Q: The target is a glyoxalase-like domain-containing protein from Nocardioides, possibly just one domain of it: MRPRPATWPDGTRSQVDQVCLDLPPQVYDAELAFWQHLTGWDLRSLEEPEFARLLPPDGLPLRWLVQRLADPGDQVSAHLDLACDDRDAETARHVGLGARVVRVHDDWTVLTDPVGTPYCITDRAP

The starting binder is a nanobody, numbered sequentially along its chain: QVQLQESGGGLVQAGGSLRLSCAASGITISTFLLAWYRQTPGKQRERIAIIYNNDITNYVDSVKGRFTISRDDAKNTMYLQMNSLIPEDTAVYYCNLLIYLGGKFLSFWGRGTQVTVSS

Here is the predicted structure of the unmutated complex.
Amino acid sequence: MRPRPATWPDGTRSQVDQVCLDLPPQVYDAELAFWQHLTGWDLRSLEEPEFARLLPPDGLPLRWLVQRLADPGDQVSAHLDLACDDRDAETARHVGLGARVVRVHDDWTVLTDPVGTPYCITDRAP
Amino acid sequence: QVQLQESGGGLVQAGGSLRLSCAASGITISTFLLAWYRQTPGKQRERIAIIYNNDITNYVDSVKGRFTISRDDAKNTMYLQMNSLIPEDTAVYYCNLLIYLGGKFLSFWGRGTQVTVSS
Repeated sequence: MRPRPATWPDGTRSQVDQVCLDLPPQVYDAELAFWQHLTGWDLRSLEEPEFARLLPPDGLPLRWLVQRLADPGDQVSAHLDLACDDRDAETARHVGLGARVVRVHDDWTVLTDPVGTPYCITDRAP
Repeated sequence: QVQLQESGGGLVQAGGSLRLSCAASGITISTFLLAWYRQTPGKQRERIAIIYNNDITNYVDSVKGRFTISRDDAKNTMYLQMNSLIPEDTAVYYCNLLIYLGGKFLSFWGRGTQVTVSS
């Protein structure tokens, strides 16, 4: 069961949603299989072919997204995704707290925290 | 108090260009998120362009490649350069300043300026 989202002064909500493992294409299949076998969790493919989800047992409030990166030269990394009702309002809140916008995509925005740690906010409902 | 004054609207033929300005007084724009909205009668206001306090920008698809948002913090003014205008761009254009500060959202709006694109 997911934790209750926070509600902010404008009435919008957000919460920490998932961890995303970012894998260059040449290691993606092998690494996905490694984590699937290590955890014993089921794997679900998403409509977007570059994403897959490891599904924890019921009651574990951990969502684990795995993303195949496009560029073979990219490094392996992991980042947090935050879900929110209104991505514009959420971005304004994060910037006011010291985050910096890095890139805006149609369905998500990449930010860094004050020390440069990348994370995303997405249009997924909290 | 805070005042936002839009200018640069008017009537223009399709294919033409306009540059909108939004001059702020009573507030310093440098830390705000700055946006342009537009509204046609019977529809809700649409955010069409935004510029963040680190100059990253974003646009809705309908204006991407044709419109450019910018700001000049020294003049306390933001701009919208509108090129290759089409009749569907006819609307009232509003500037908006937004910040999250002290646990609250602060938002300021201009009065709007009419842009009419004739075919």

Where do they meet?

A: On a target helix running from Asp88 to Leu97, the strand from Arg100 to Val104, and nearby loops. The binder's CDR1 and CDR3 lie against the helix, while CDR2 reaches the strand's valines. All structures and effects here are computed predictions, not measurements.

Q: Judge the N53Y/N54D/F105L variant: does predicted binding drop?

A: Yes, sharply, and no reliable pose emerges. In the starting binder, CDR2's Asn53 grazes target Val95, Asn54 hydrogen-bonds to the backbone of target Val101, and CDR3's Phe105 rests against target Asp10, Ala89 and Arg93. Aspartate may suit that backbone poorly, but any of the changes could be responsible.

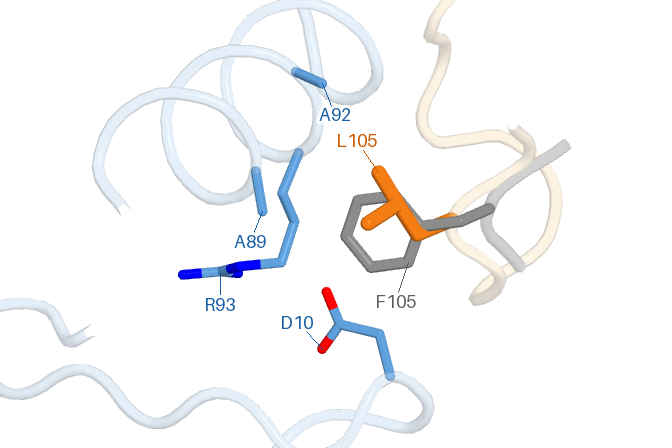
F105L beside target Asp10, Ala89, Ala92 and Arg93, with the old side chain gray, the new one orange and target residues blue. In every panel, a dashed line is a polar contact in that particular model; the text follows the consensus of the predictions, so the two can differ.

Q: Does G102N/F105I push predicted affinity up or down?

A: Up, making this the running best. Binder Ile105 keeps the phenylalanine's partners and adds target Ala92, while binder Tyr100 gains target Gly96. CDR3 position 102 has no lasting contact before or after. A compact, branched side chain may let the loop settle against the helix, though the two changes cannot be separated.

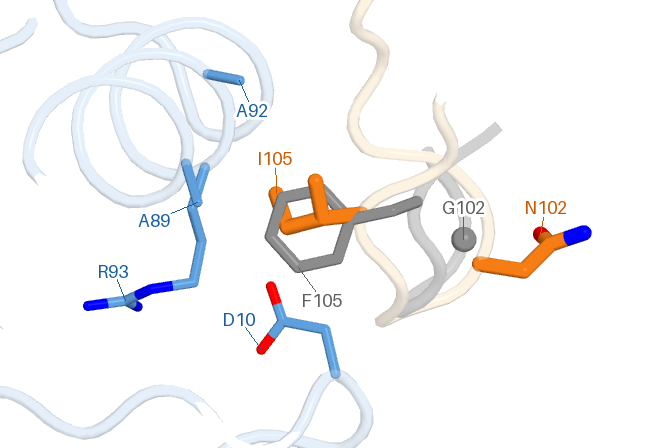
F105I and G102N, with target Asp10, Ala89, Ala92 and Arg93.

Q: Is N58M predicted to retain, exceed or fall short of the running best's binding?

A: It falls far short. Asn58, in the binder's CDR2, lies against target Val104. Methionine might seem a natural partner for valine, yet the complex becomes too uncertain to read, and the contacts do not explain why.

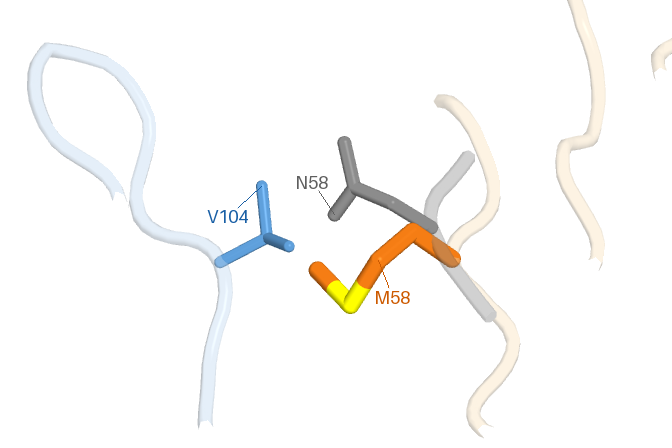
N58M beside target Val104.

Q: Is the binder predicted to bind better with Y52W/L98A/Y100W?

A: No, much worse, with no dependable placement. The binder's Tyr52, in CDR2, bridges target Thr91, Val101 and Val104. In CDR3, Leu98 covers target Ala92, and Tyr100 lies along target Arg93, Gly96 and Leu97. Larger rings could crowd these surfaces, while alanine could leave a gap.

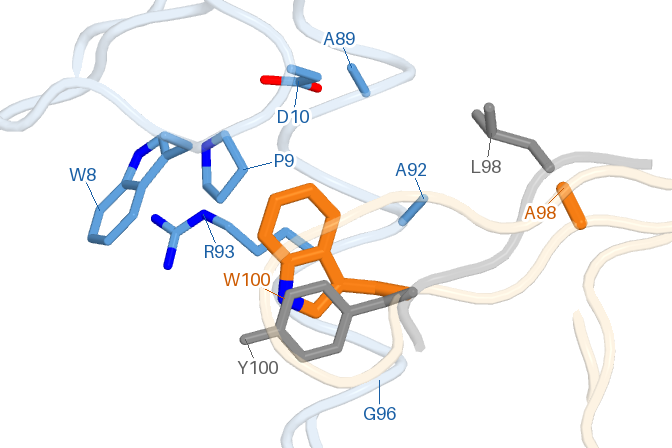
Y100W and L98A near target Ala92, Arg93, Gly96 and their neighbors.

Q: Does the L33N variant gain or lose predicted affinity?

A: It loses heavily and finds no clear pose. Leu33, in the binder's CDR1, sits against target Thr91, Ala92 and Val95. That largely nonpolar patch probably offers an amide little in return for shedding its water.

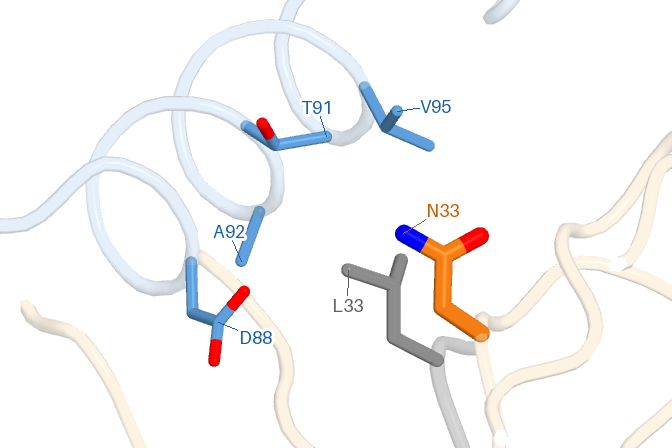
L33N with target Asp88, Thr91, Ala92 and Val95.

Q: Judge Y52R/I56Q: does modelled binding drop?

A: Yes, steeply, leaving the pose unresolved. The binder's Tyr52 and Ile56, both in CDR2, share target Val101. Putting a charge and an amide there plausibly spoils the hydrophobic packing, although neither is tested alone.

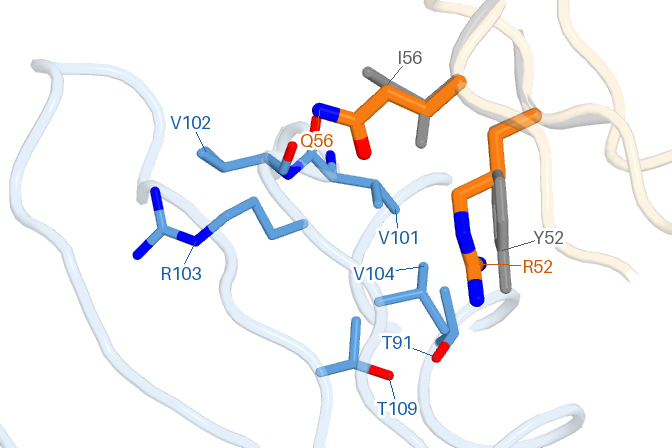
Y52R and I56Q, laid onto the earlier design's pose, near target Thr91, Val101 and Val104.

Q: Which way does N58W move predicted affinity?

A: Neither way, it seems, so the running best stays. Binder Trp58 keeps the contact with target Val104 and adds a hydrogen bond to target Asp106, without a net benefit. Since so large a ring fits, bulk alone cannot explain the methionine result.

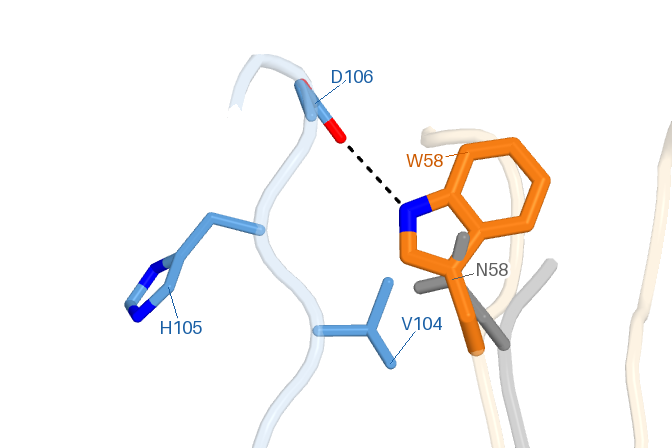
N58W with target Val104, His105 and Asp106.

Q: How does L33Y compare with the running best in predicted binding?

A: It falls well short, without a credible pose. Tyrosine is probably too large or too rigid for the place the binder's leucine fills against target Thr91, Ala92 and Val95. Together with the asparagine result, this suggests that both shape and nonpolar character matter.

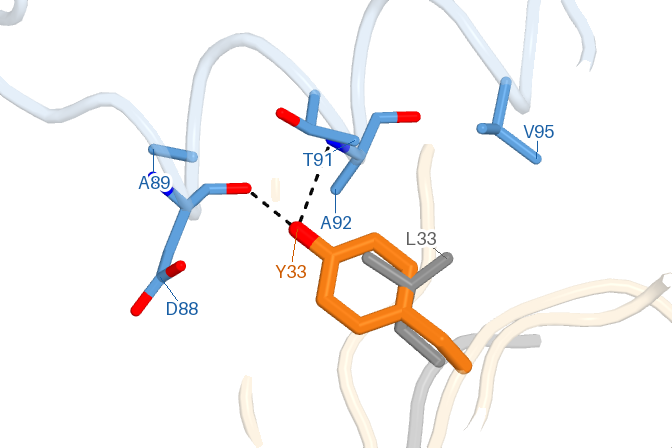
L33Y near target Thr91, Ala92, Val95 and their neighbors.

Q: Does L33S/Y52H/L98I improve predicted binding?

A: No, it is far worse, and the binder's placement is uncertain. Serine removes most of the side chain facing the target helix, histidine offers target Val101 a smaller, more polar ring, and isoleucine reshapes the contact with target Ala92. Their individual costs are unknown.

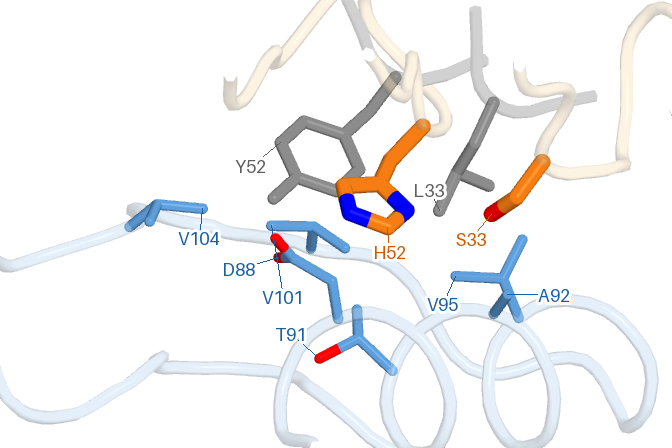
Y52H and L33S, with target Thr91, Ala92, Val95, Val101 and Val104.

Q: Is affinity expected to be gained or lost with N53S/N58R/Y100S?

A: Lost, by a wide margin, and no convincing complex forms. Binder Asn53 only brushes target Val95, but Y100S removes the ring spanning target Arg93, Gly96 and Leu97, and N58R puts a charge by target Val104. The missing ring is a plausible cause, though unproven.

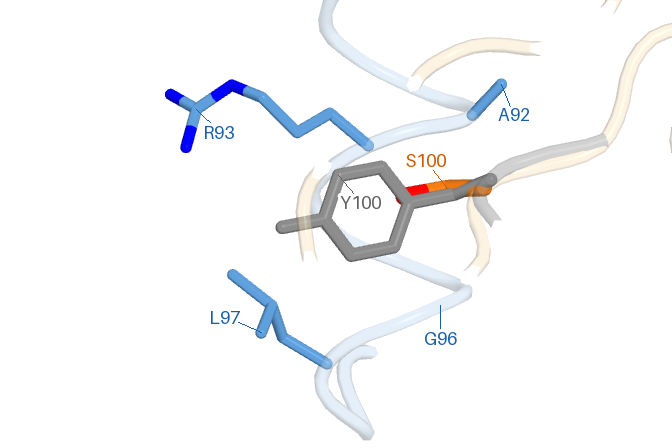
Y100S with target Ala92, Arg93, Gly96 and Leu97.

Q: Judge D55G/I56V/N58G: does computed binding drop?

A: No, it climbs, and this becomes the running best. Binder Val56 touches target Val102 as well as Val101. Gly58 only skims target Val104, position 55 still has no stable contact, and binder Ile105 loses target Ala92. Smaller side chains may let CDR2 nestle against the strand, but the gain belongs to the set.

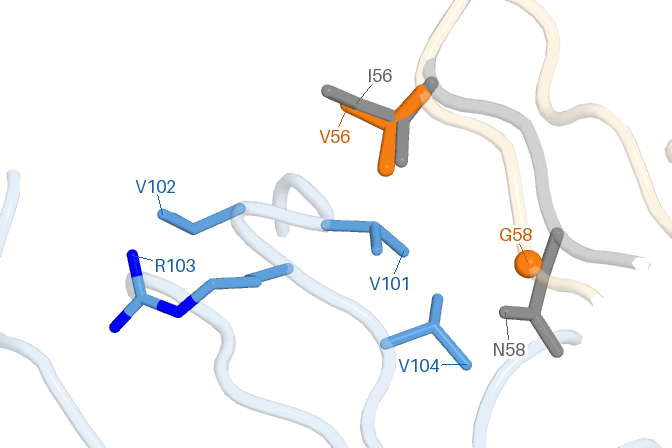
I56V and N58G along target Val101, Val102, Arg103 and Val104.

Q: Does I50N/Y52A send predicted affinity up or down?

A: Far down, with no trustworthy pose. Ile50, in the binder's CDR2, has only a glancing contact with target Asp88, whereas Tyr52 now spans target Thr91 and Val101. Losing the ring probably leaves a hollow between helix and strand, though I50N may contribute.

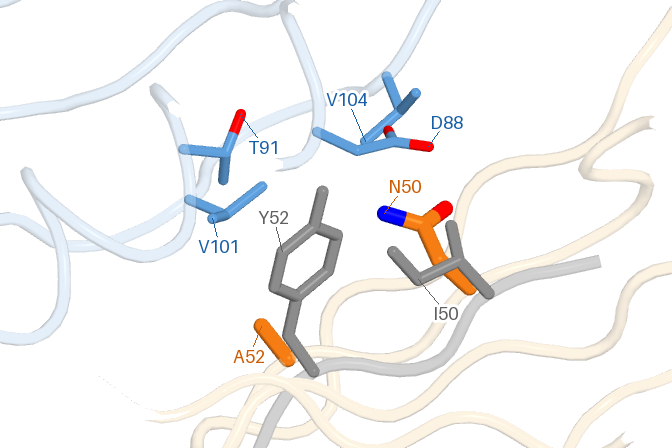
Y52A and I50N, with target Asp88, Thr91, Val101 and Val104.

Q: Does K104R retain, exceed or fall short of the running best's predicted binding?

A: It roughly retains it, and the change is not carried forward. Neither lysine nor arginine at this binder CDR3 position holds a contact with the target, which fits a swap of one positive charge for another having little effect.

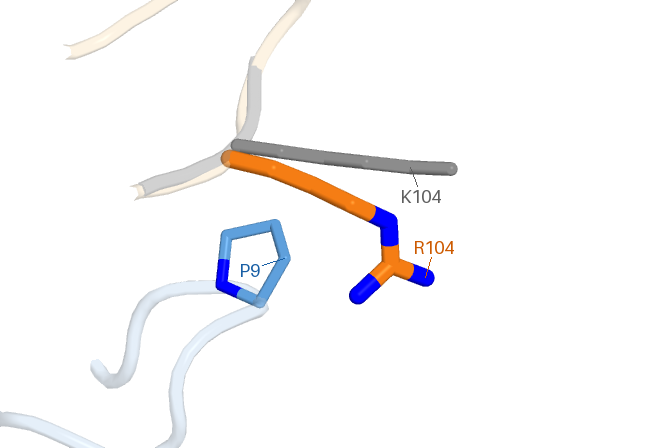
K104R with target Pro9.

Q: Is modelled binding better with V56T/G58L?

A: No, far worse, and the pose is no longer well defined. Threonine resembles the binder's Val56 in shape but brings a hydroxyl to target Val101 and Val102. Leucine adds a side chain where Gly58 grazes target Val104. Either could unsettle CDR2.

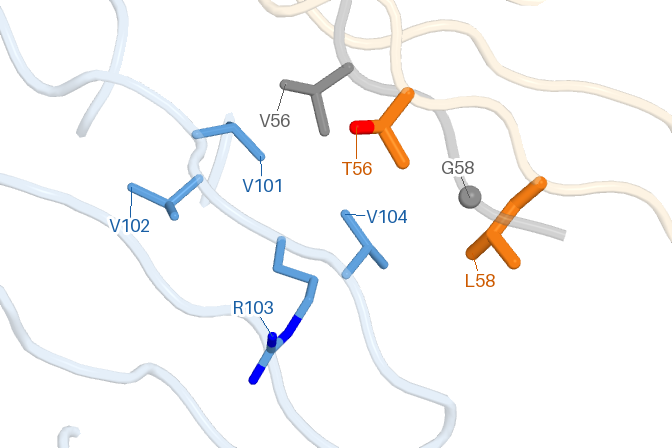
V56T and G58L along target Val101, Val102, Arg103 and Val104.

Q: Tell me whether L33I gains or loses predicted affinity.

A: It gains, and becomes the running best. By now binder Leu33 contacts only target Ala92, and isoleucine does the same, while binder Ile105 loses target Asp10. The contacts do not account for the improvement. Isoleucine keeps the size and nonpolar character, so its different branching may simply fit better.

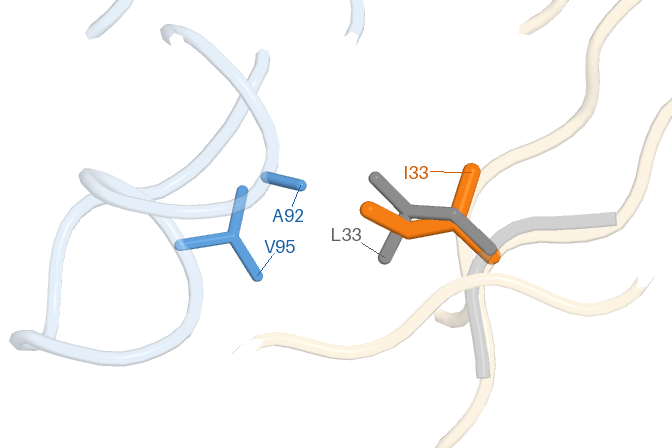
L33I beside target Ala92 and Val95.

Q: Judge I50H/T57Y/G103M: does predicted binding drop?

A: Yes, greatly, with no settled pose. All three binder residues make only faint contact beforehand: Ile50 with target Asp88, CDR2's Thr57 with target Val104, and CDR3's Gly103 with target Pro9. Larger replacements may crowd the interface or distort the loops, but the contacts single out no cause.

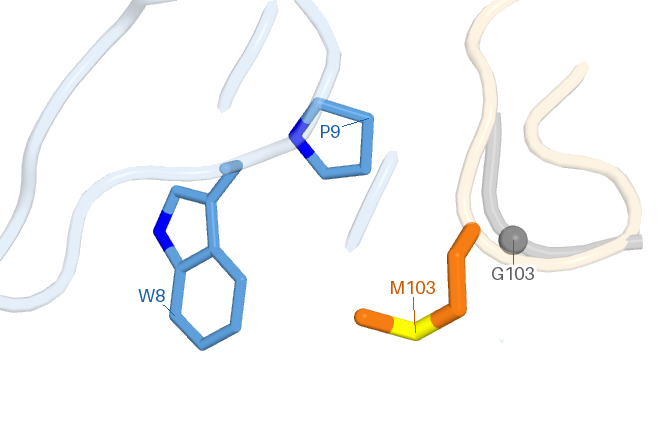
G103M near target Trp8 and Pro9.

Q: Does N54I/V56L/L98N move expected affinity up or down?

A: Down a long way, and the binder cannot be placed reliably. Isoleucine has no polar group to stand in for Asn54 at the backbone of target Val101. Leucine alters the fit against target Val101 and Val102, and asparagine brings an amide to nonpolar target Ala92. Any of these could matter.

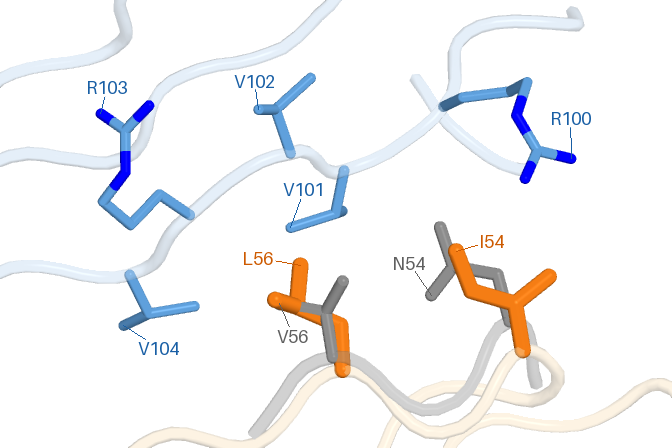
V56L and N54I, laid onto the earlier design's pose, along target Arg100 to Val104.

Q: Which design is best overall?

A: The one carrying L33I/D55G/I56V/N58G/G102N/F105I. It is predicted to bind far better than the start, with moderate confidence in the modelled interface. Its sequence is: QVQLQESGGGLVQAGGSLRLSCAASGITISTFILAWYRQTPGKQRERIAIIYNNGVTGYVDSVKGRFTISRDDAKNTMYLQMNSLIPEDTAVYYCNLLIYLNGKILSFWGRGTQVTVSS

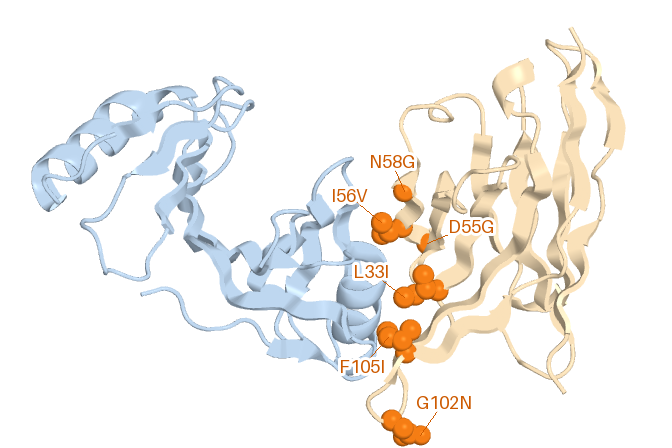
The whole final complex, with the target pale blue, the binder pale orange and side chains that differ from the start as orange spheres.

Q: What does this target want from a binder?

A: The predictions favor closely fitted, mostly nonpolar contacts. On the helix, that means binder Ile33 and Leu98 against target Ala92, and Tyr100 across target Arg93, Gly96 and Leu97. Toward the strand, binder Tyr52 bridges target Thr91 and Val101, Val56 covers target Val101 and Val102, and Asn54 hydrogen-bonds to the Val101 backbone. Only position 33 among these is tested alone, so the other preferences are less certain.

The binder's framework supplies salt bridges, Arg47 to target Asp88 and Lys64 to target Asp106. Binder Asp61 also lies near Asp106, a possible repulsion that remains untested. Glycines at binder positions 55 and 58, Asn102 and Ile105 all arrive in favorable combinations, without individual credit.

The predictions argue against asparagine or tyrosine at binder position 33 and methionine at 58. More tentatively, they disfavor replacing either interface tyrosine or putting polar side chains at 56 and 98. An extra hydrogen bond, as with Trp58, need not raise predicted affinity, while a small change in aliphatic shape can.